# Side-chain replacements in a minibinder for Cas2

The target is the CRISPR-associated endoribonuclease Cas2 from Actinomycetes.

Target sequence: MATLTVIAAYDVREDDRRARLAALLQAYGDRVQKSVFVMMLEEEELEELRGHVGRIIDPKTDSFLVYRQCSPCWDKQLTVGQARTPSPVRYWAVF

Starting minibinder sequence: SSTEERKTQLLSILAYILENIEGIDPHFYKFVKITIRDFEEDPDVTEEQLKLVEFIKSRVKELLN

Computed backbone of the complex, before any changes:
């Protein structure tokens, strides 16, 4: 099972939900920006994360946006040339 | 150029991207908006943020191709 780089961004206005979401994401990966995390996940871990996020956010007001990229593609973003993604990653978690 | 000039250049690129993806991919539009907001608030330009900008540019090429 290939490990993918997962890039997640969120917009959560309520302080408690935002703090809980950030703490959850820190258990899975690293913060890139205030509201953006990068995580190295297998498919099963991504499914677990999706469930945990769904229990935290309010789908009426909050956003949680996820993009998958091959890990070599992410590692090579600042080098000459573009690494190709094996297949385009489609989005599954938008709240 | 200085850190401030580099941030200004990167923010200009992201703003241009944002204008060109509105109405095409609403979820990616929001993703880019979040990254711009956070980037404006950060006093630094980090390697991870530069990787994020490159990811955005790559995705835009796929969307507009």
């Amino acid at each position: 099972m290939a490990t993918l780089t997962v890039i997640a961004a969120y917009d959560v206005r309520e302080d408690d939900r935002r703090a809980r979401l950030a703490a959850l994401l820190q258990a899975y990966g690293d913060r890139v920006q205030k509201s953006v995390f990068v995580m190295m996940l297998e498919e099963e871990e991504l499914e677990e994360l999706r469930g945990h996020v769904g229990r935290i956010i309010d789908p009426k007001t909050d956003s949680f946006l996820v993009y998958r990229q091959c890990s070599p593609c992410w590692d090579k973003q600042l080098t000459v040339g573009q690494a190709r993604t094996p297949s385009p990653v489609r989005y599954w978690a938008v709240f | 150029s200085s850190t401030e000039e580099r941030k200004t250049q990167l923010l200009s690129i992201l703003a241009y991207i944002l204008e060109n993806i509105e109405g095409i991919d609403p979820h990616f539009y929001k993703f880019v908006k979040i990254t711009i907001r956070d980037f404006e608030e950060d006093p630094d330009v980090t390697e991870e943020q530069l990787k994020l900008v490159e990811f955005i540019k790559s995705r835009v090429k796929e969307l507009l191709n």

Every structure here, and every gain, loss or lack of change, is computed rather than measured.

## K to Q at position 51 and E to L at position 54

The first mutant combines K to Q at position 51 with E to L at position 54, and is a poorer predicted binder than the starting design. Neither helix 3 position holds a steady contact with the target, before or after. The binder's R59 stops resting against target Y91, but the contacts do not show how either replacement would cause that. The starting design remains the template, the best design so far, from which the next mutant is made.

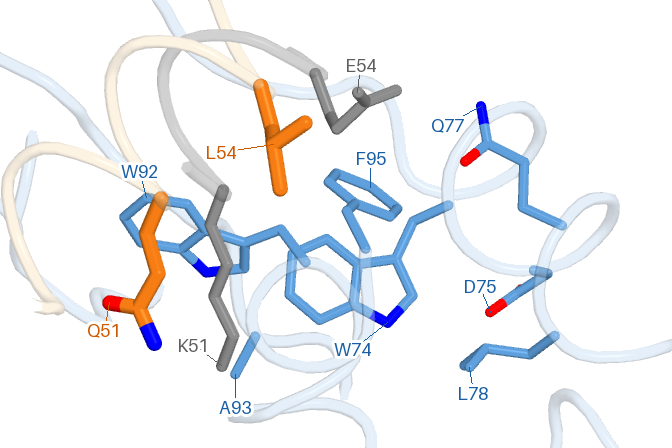
K to Q at position 51 and E to L at position 54, with old side chains gray, new ones orange, and target residues, including W74, Q77 and L78, blue. Throughout, dashed lines are the polar contacts of just the one model drawn; some don't hold up in repeat predictions, and the text doesn't count them.

## T to Q at position 35 and E to Y at position 41

Together, T to Q at position 35 and E to Y at position 41 are predicted to weaken binding greatly. In the template's helix 2, T35 makes a backbone hydrogen bond to target Q33, and E41 forms a salt bridge with target K34. The mutant cannot be placed reliably on the target. The lost charge or the longer side chain at 35 could be responsible.

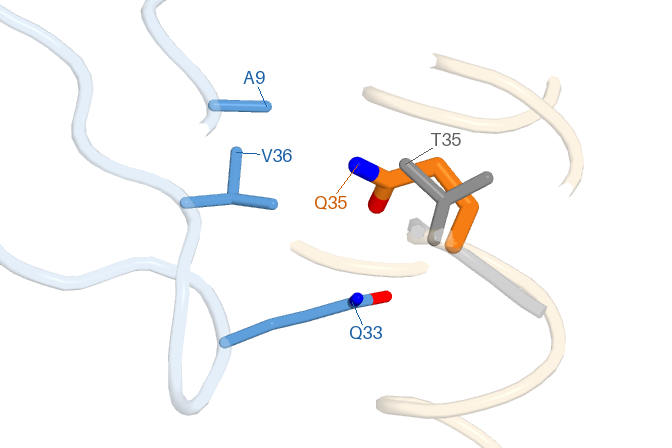
T to Q at position 35, overlaid on the template's pose, with target A9, Q33 and V36.

## D to S at position 25

With D to S at position 25, the design is far less likely to bind, by the model. This loop aspartate only grazes target Y91, yet without it the binding mode becomes uncertain. The contacts do not explain so large an effect; perhaps the aspartate helps organize the start of helix 2.

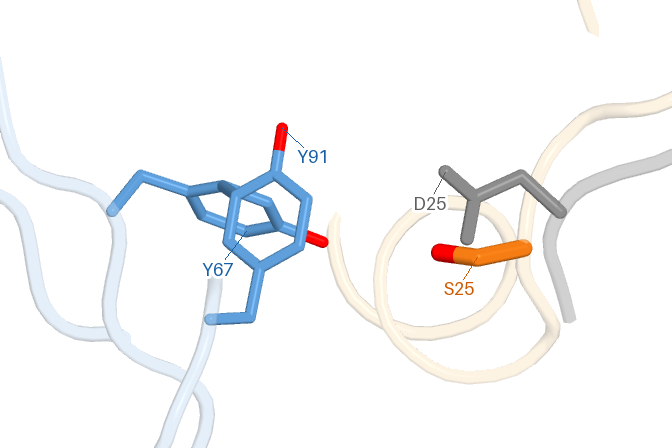
D to S at position 25, overlaid on the template's pose, with target Y67 and Y91.

## D to W at position 38

The replacement of D to W at position 38 is predicted to be very harmful. The binder's D38, in helix 2, lies against target Q33, K34 and S35, and hydrogen bonds to both the backbone and the side chain of S35. Tryptophan is much larger and cannot accept those bonds, which probably explains why the mutant finds no convincing position.

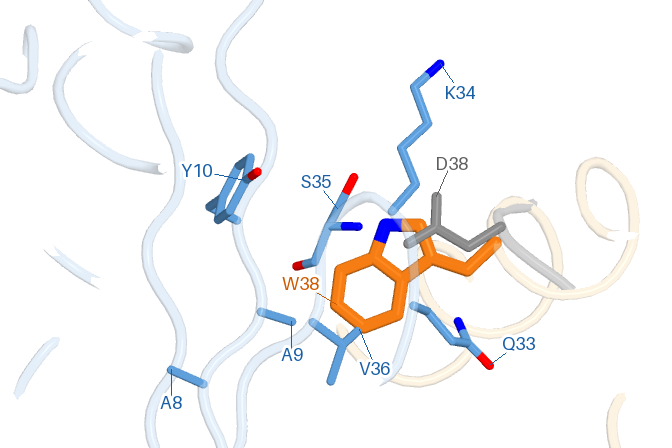
D to W at position 38, overlaid on the template's pose, with target residues including Q33, K34 and S35.

## D to L at position 38 and E to F at position 47

Pairing D to L at position 38 with E to F at position 47 gives a much poorer predicted binder. Its placement is again uncertain. The binder's E47 has no lasting target contact, whereas leucine at 38 gives up the hydrogen bonds to target S35. Suspicion falls on position 38, although this pair cannot separate the two effects.

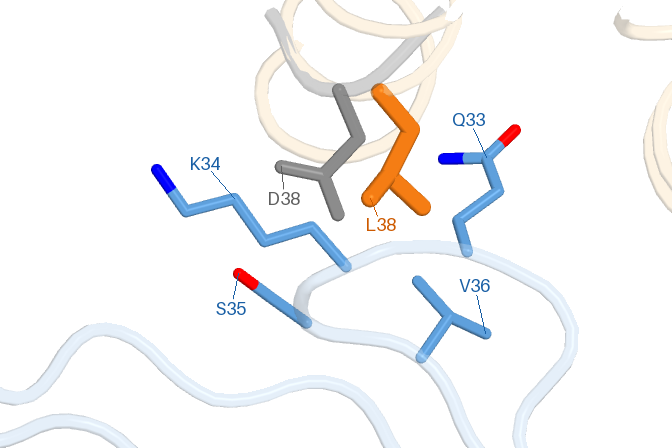
D to L at position 38, overlaid on the template's pose, with target Q33, K34, S35 and V36.

## T to I at position 35

T to I at position 35 is predicted to strengthen binding. Isoleucine keeps the backbone hydrogen bond to target Q33 and adds a contact with target V36. It is beta-branched like threonine, but carries hydrocarbon in place of the hydroxyl, which plausibly suits the neighboring valine. This mutant becomes the template.

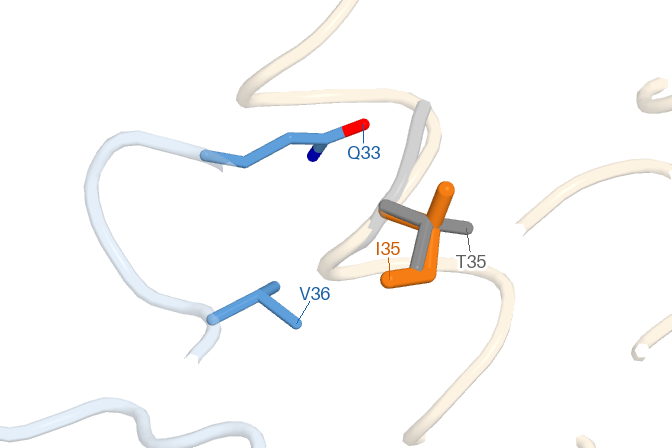
T to I at position 35, with target Q33 and V36.

## D to Y at position 38

On the new template, D to Y at position 38 makes binding much less likely, by the model. Tyrosine still lies against target K34 and S35, but loses the contact with Q33 and the hydrogen bonds to S35. The binder's I35 also leaves target V36, and its R37 no longer bonds to target S35. A new hydrogen bond from binder Q49 to target Q33 apparently cannot compensate for the disturbed network.

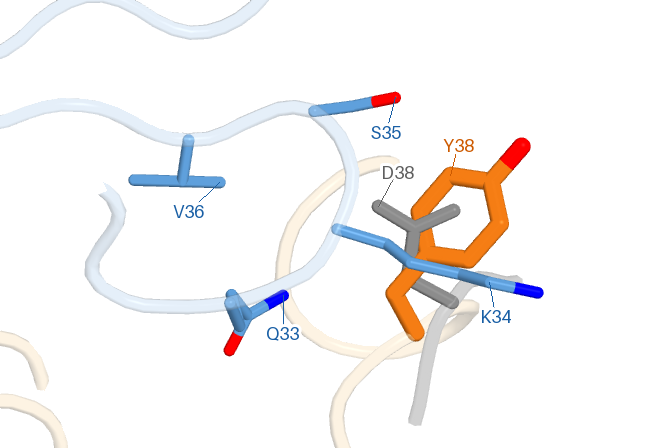
D to Y at position 38, with target Q33, K34, S35 and V36.

## D to L at position 38

Alone, D to L at position 38 is predicted to weaken binding sharply. No dependable arrangement of the complex emerges, even with the binder's E47 intact. Leucine is close to aspartate in shape, so bulk seems an incomplete explanation here. What leucine, tyrosine and tryptophan all lack is the carboxylate that engages target S35.

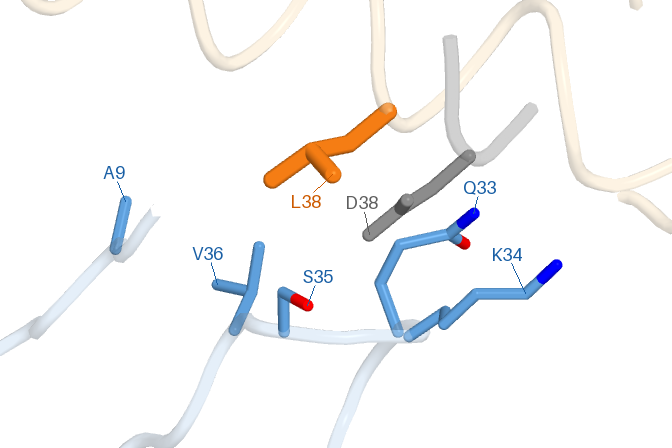
D to L at position 38, with target A9 and Q33 through V36.

## H to F at position 27

H to F at position 27 leaves predicted binding about the same. Histidine, early in helix 2, only brushes target L65 and Y67; phenylalanine settles against both and reaches W92 and V94. In helix 3, the binder's E47 and L50 meet target L78, and F55 gains a backbone hydrogen bond to target Q77. The broader contact brings no clear benefit, and the template keeps histidine.

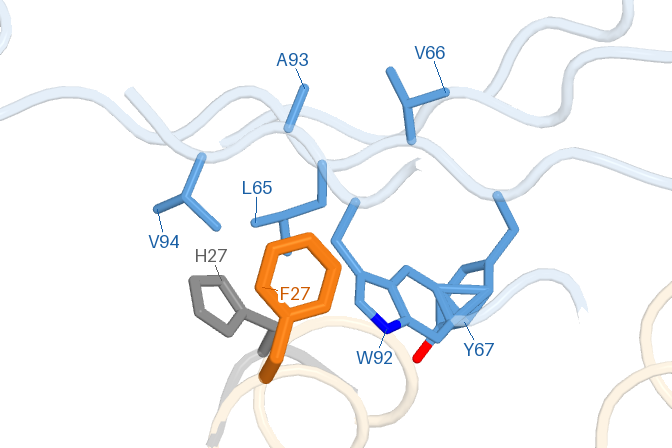
H to F at position 27, with target residues including L65, Y67, W92 and V94.

## T to I at position 46

The mutant with T to I at position 46 is a poorer predicted binder. Either side chain in this loop just skims target V32. The binder's D38 gains a hydrogen bond to target Q33 and its F39 gains a contact there, while its L52 parts from target V32. Altering the loop may change how helix 3 sits, though the contacts leave the cause open.

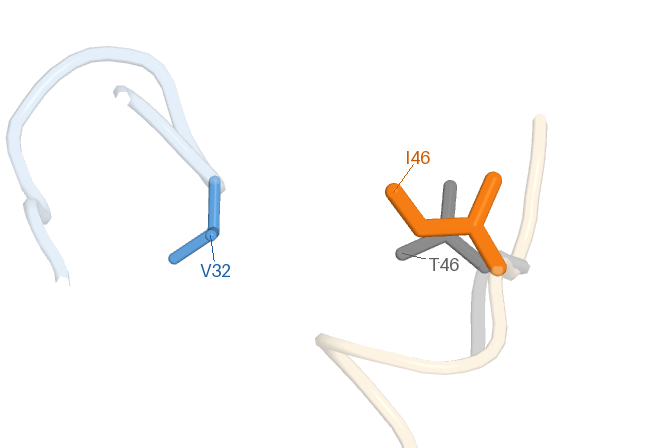
T to I at position 46 near target V32, with the template overlaid on the mutant's pose.

## F to V at position 31

A large loss of binding is predicted for F to V at position 31. The phenylalanine ring extends from helix 2 across target I7, A9, L65 and Y67, a hydrophobic patch on the strands. Valine reaches only L65. The binder shifts, its F28 loses the backbone hydrogen bond to target Y67, and its K30 detaches from target S63. Hydrophobicity alone seems insufficient without the reach of the ring.

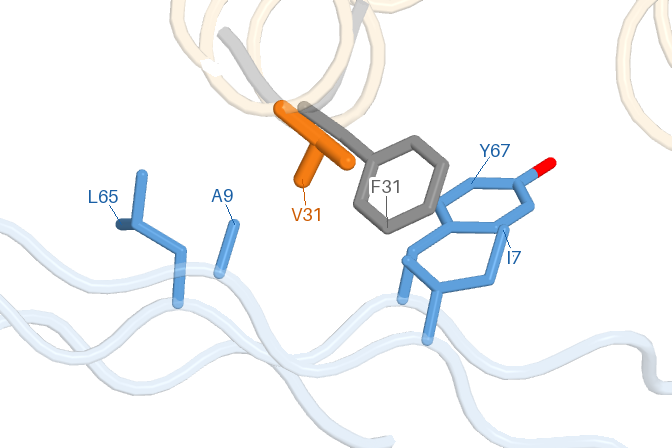
F to V at position 31, with target I7, A9, L65 and Y67 and the template overlaid on the mutant's pose.

## L to Y at position 52 and R to K at position 59

Combining L to Y at position 52 with R to K at position 59 is predicted to be very harmful. In the template's helix 3, L52 nestles against target V32, Q33 and V36, and R59 leans on target Y67. The mutant has no trustworthy placement, so its contacts cannot tell us which replacement matters.

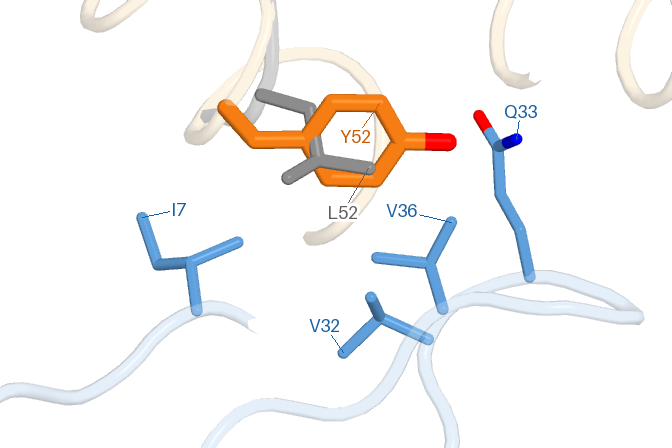
L to Y at position 52, overlaid on the template's pose, with target I7, V32, Q33 and V36.

## H to E at position 27 and I to V at position 35

With H to E at position 27 and I to V at position 35, the design is about as likely to bind as the template, by the model. Glutamate makes firmer contact with target L65. The shorter valine keeps the backbone bond to target Q33 but loses V36, and binder K30 no longer rests on target S63. A gain and a loss may cancel, or both replacements may matter little. Neither is carried forward.

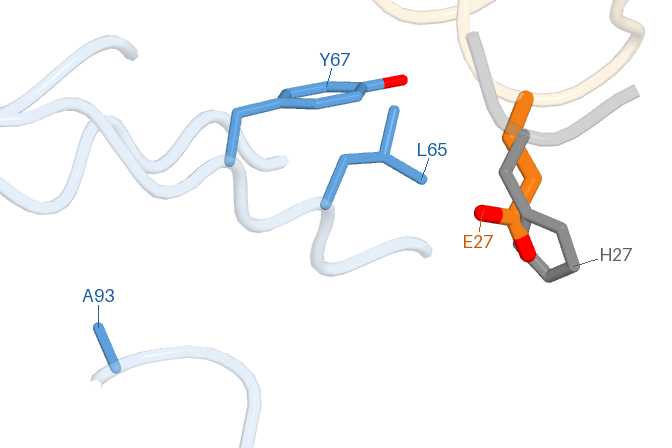
H to E at position 27, with target L65, Y67 and A93.

## R to K at position 59

By itself, R to K at position 59 is predicted to be harmless, with no clear gain. Lysine lies against target Y67 as arginine does, presumably because both offer a long aliphatic stem. This points toward position 52 as the trouble in the earlier pair. The template retains arginine.

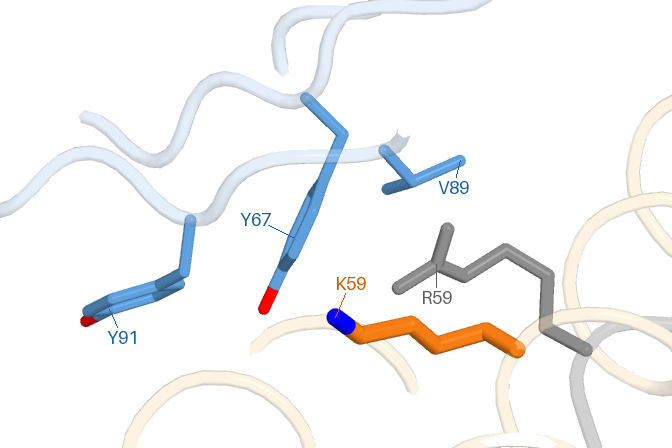
R to K at position 59, with target Y67, V89 and Y91.

## E to L at position 41 and E to R at position 62

E to L at position 41 together with E to R at position 62 yields a far poorer predicted binder. Leucine forfeits the salt bridge to target K34, while position 62 trades a glancing contact with target S87 for a fuller one with W74. Binder D38 gains a hydrogen bond to the backbone of target K34, but binder I35 and L52 lose their hold on target Q33, as K30 does on target S63. The missing salt bridge is a reasonable suspect, though its effect is not isolated.

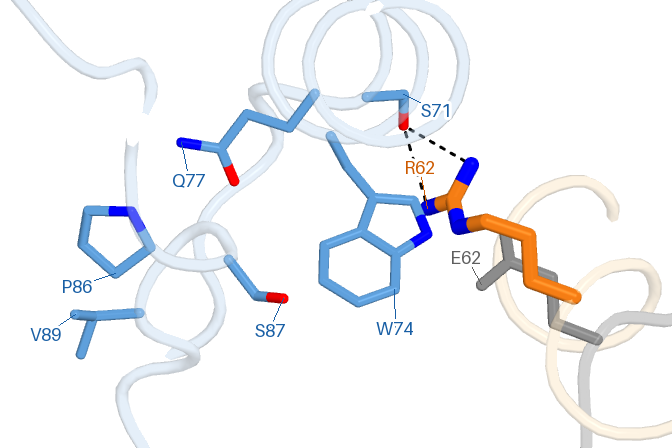
E to R at position 62, with target residues including W74 and S87.

## L to Y at position 52

On its own, L to Y at position 52 is predicted to weaken binding severely. The binder again has no well-defined position, so this replacement is enough to reproduce the damage seen alongside lysine at 59. The space beside target V32, Q33 and V36 probably fits leucine but not a larger, rigid ring with a polar tip.

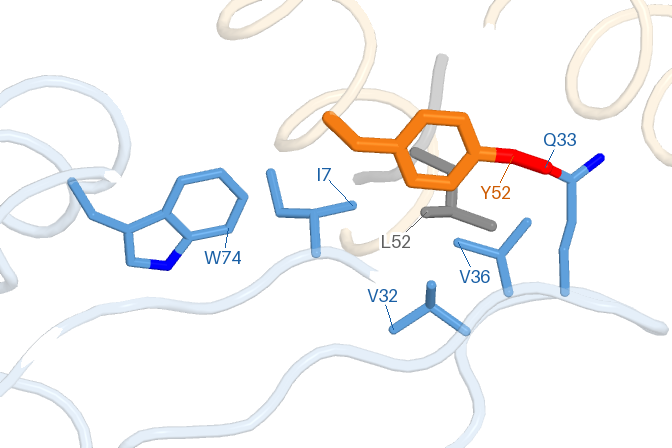
L to Y at position 52, with target I7, V32, Q33, V36 and W74.

## R to L at position 6 and H to D at position 27

The mutant carrying R to L at position 6 and H to D at position 27 is more likely to bind, by the model. Position 6, in helix 1, has no persistent target contact with either side chain. Aspartate sits against target L65, which histidine only brushes; the binder shifts, and its K30 comes away from target S63. An acidic residue near the start of helix 2 could stabilize that helix, and leucine could help the binder's own fold, but neither can be credited alone. Both pass into the new template.

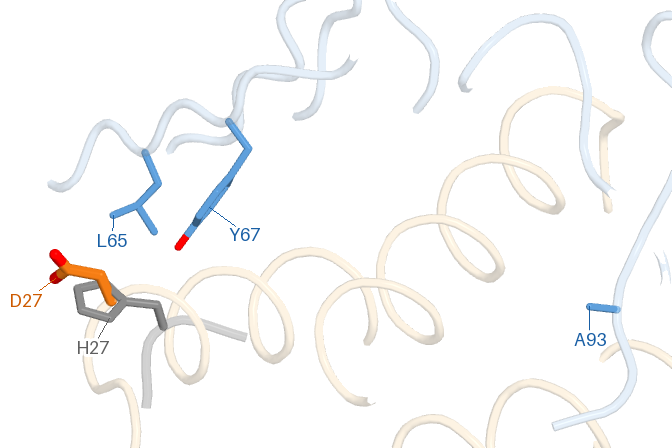
H to D at position 27, with target L65, Y67 and A93.

## I to W at position 13

I to W at position 13 is predicted to be neutral. Isoleucine in helix 1 has no steady partner on the target, whereas tryptophan contacts target Y91, W92 and F95 and hydrogen bonds to the Y91 backbone. Binder Q9 also meets target P88, and binder L10 and V53 meet target Y91. This C-terminal stretch of the target may be too mobile to reward the added contact. The template stays as it is.

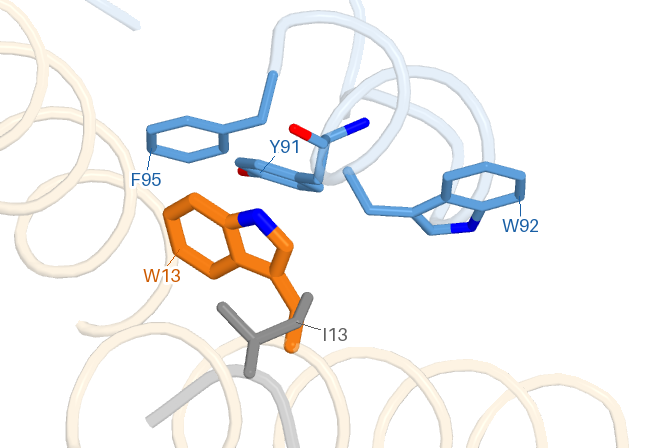
I to W at position 13, with target Y91, W92 and F95.

## The final design

The best design carries R to L at position 6, H to D at position 27 and T to I at position 35. It is a far better predicted binder than the start, and its interface is modelled with confidence.

Final sequence: SSTEELKTQLLSILAYILENIEGIDPDFYKFVKIIIRDFEEDPDVTEEQLKLVEFIKSRVKELLN

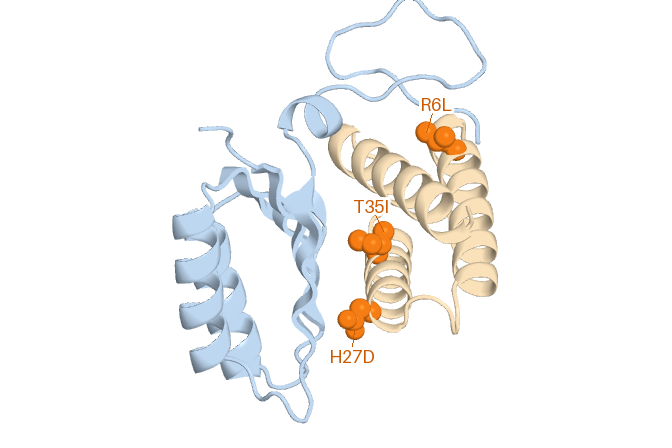
The whole final complex, with the target pale blue, the binder pale orange, and side chains that differ from the start as orange spheres.

## What this target wants from a binder

The predictions favor a helix 2 that serves two kinds of surface. On the hydrophobic strands, they favor a large ring at binder position 31, spanning target I7, A9, L65 and Y67, and isoleucine over threonine at 35, beside target V36. On the polar side, they favor aspartate at 38, hydrogen bonded to target S35. Salt bridges from binder R37 to target D11 and from binder E41 to target K34 flank it and look worth keeping, although neither is tested alone.

In helix 3, the predictions favor leucine at 52 against target V32 and V36, and accept arginine or lysine at 59 against target Y67. Binder position 27 tolerates varied side chains, with aspartate favored in the company of leucine at 6. The loop residues D25 and T46 are best retained despite their faint contacts, as is the pair K51 and E54, which meets target Q77 in the final complex.

The predictions disfavor hydrophobic or aromatic side chains at 38, a small one at 31 and a bulky ring at 52. Extra contact with the target's C-terminal stretch brings no clear predicted gain.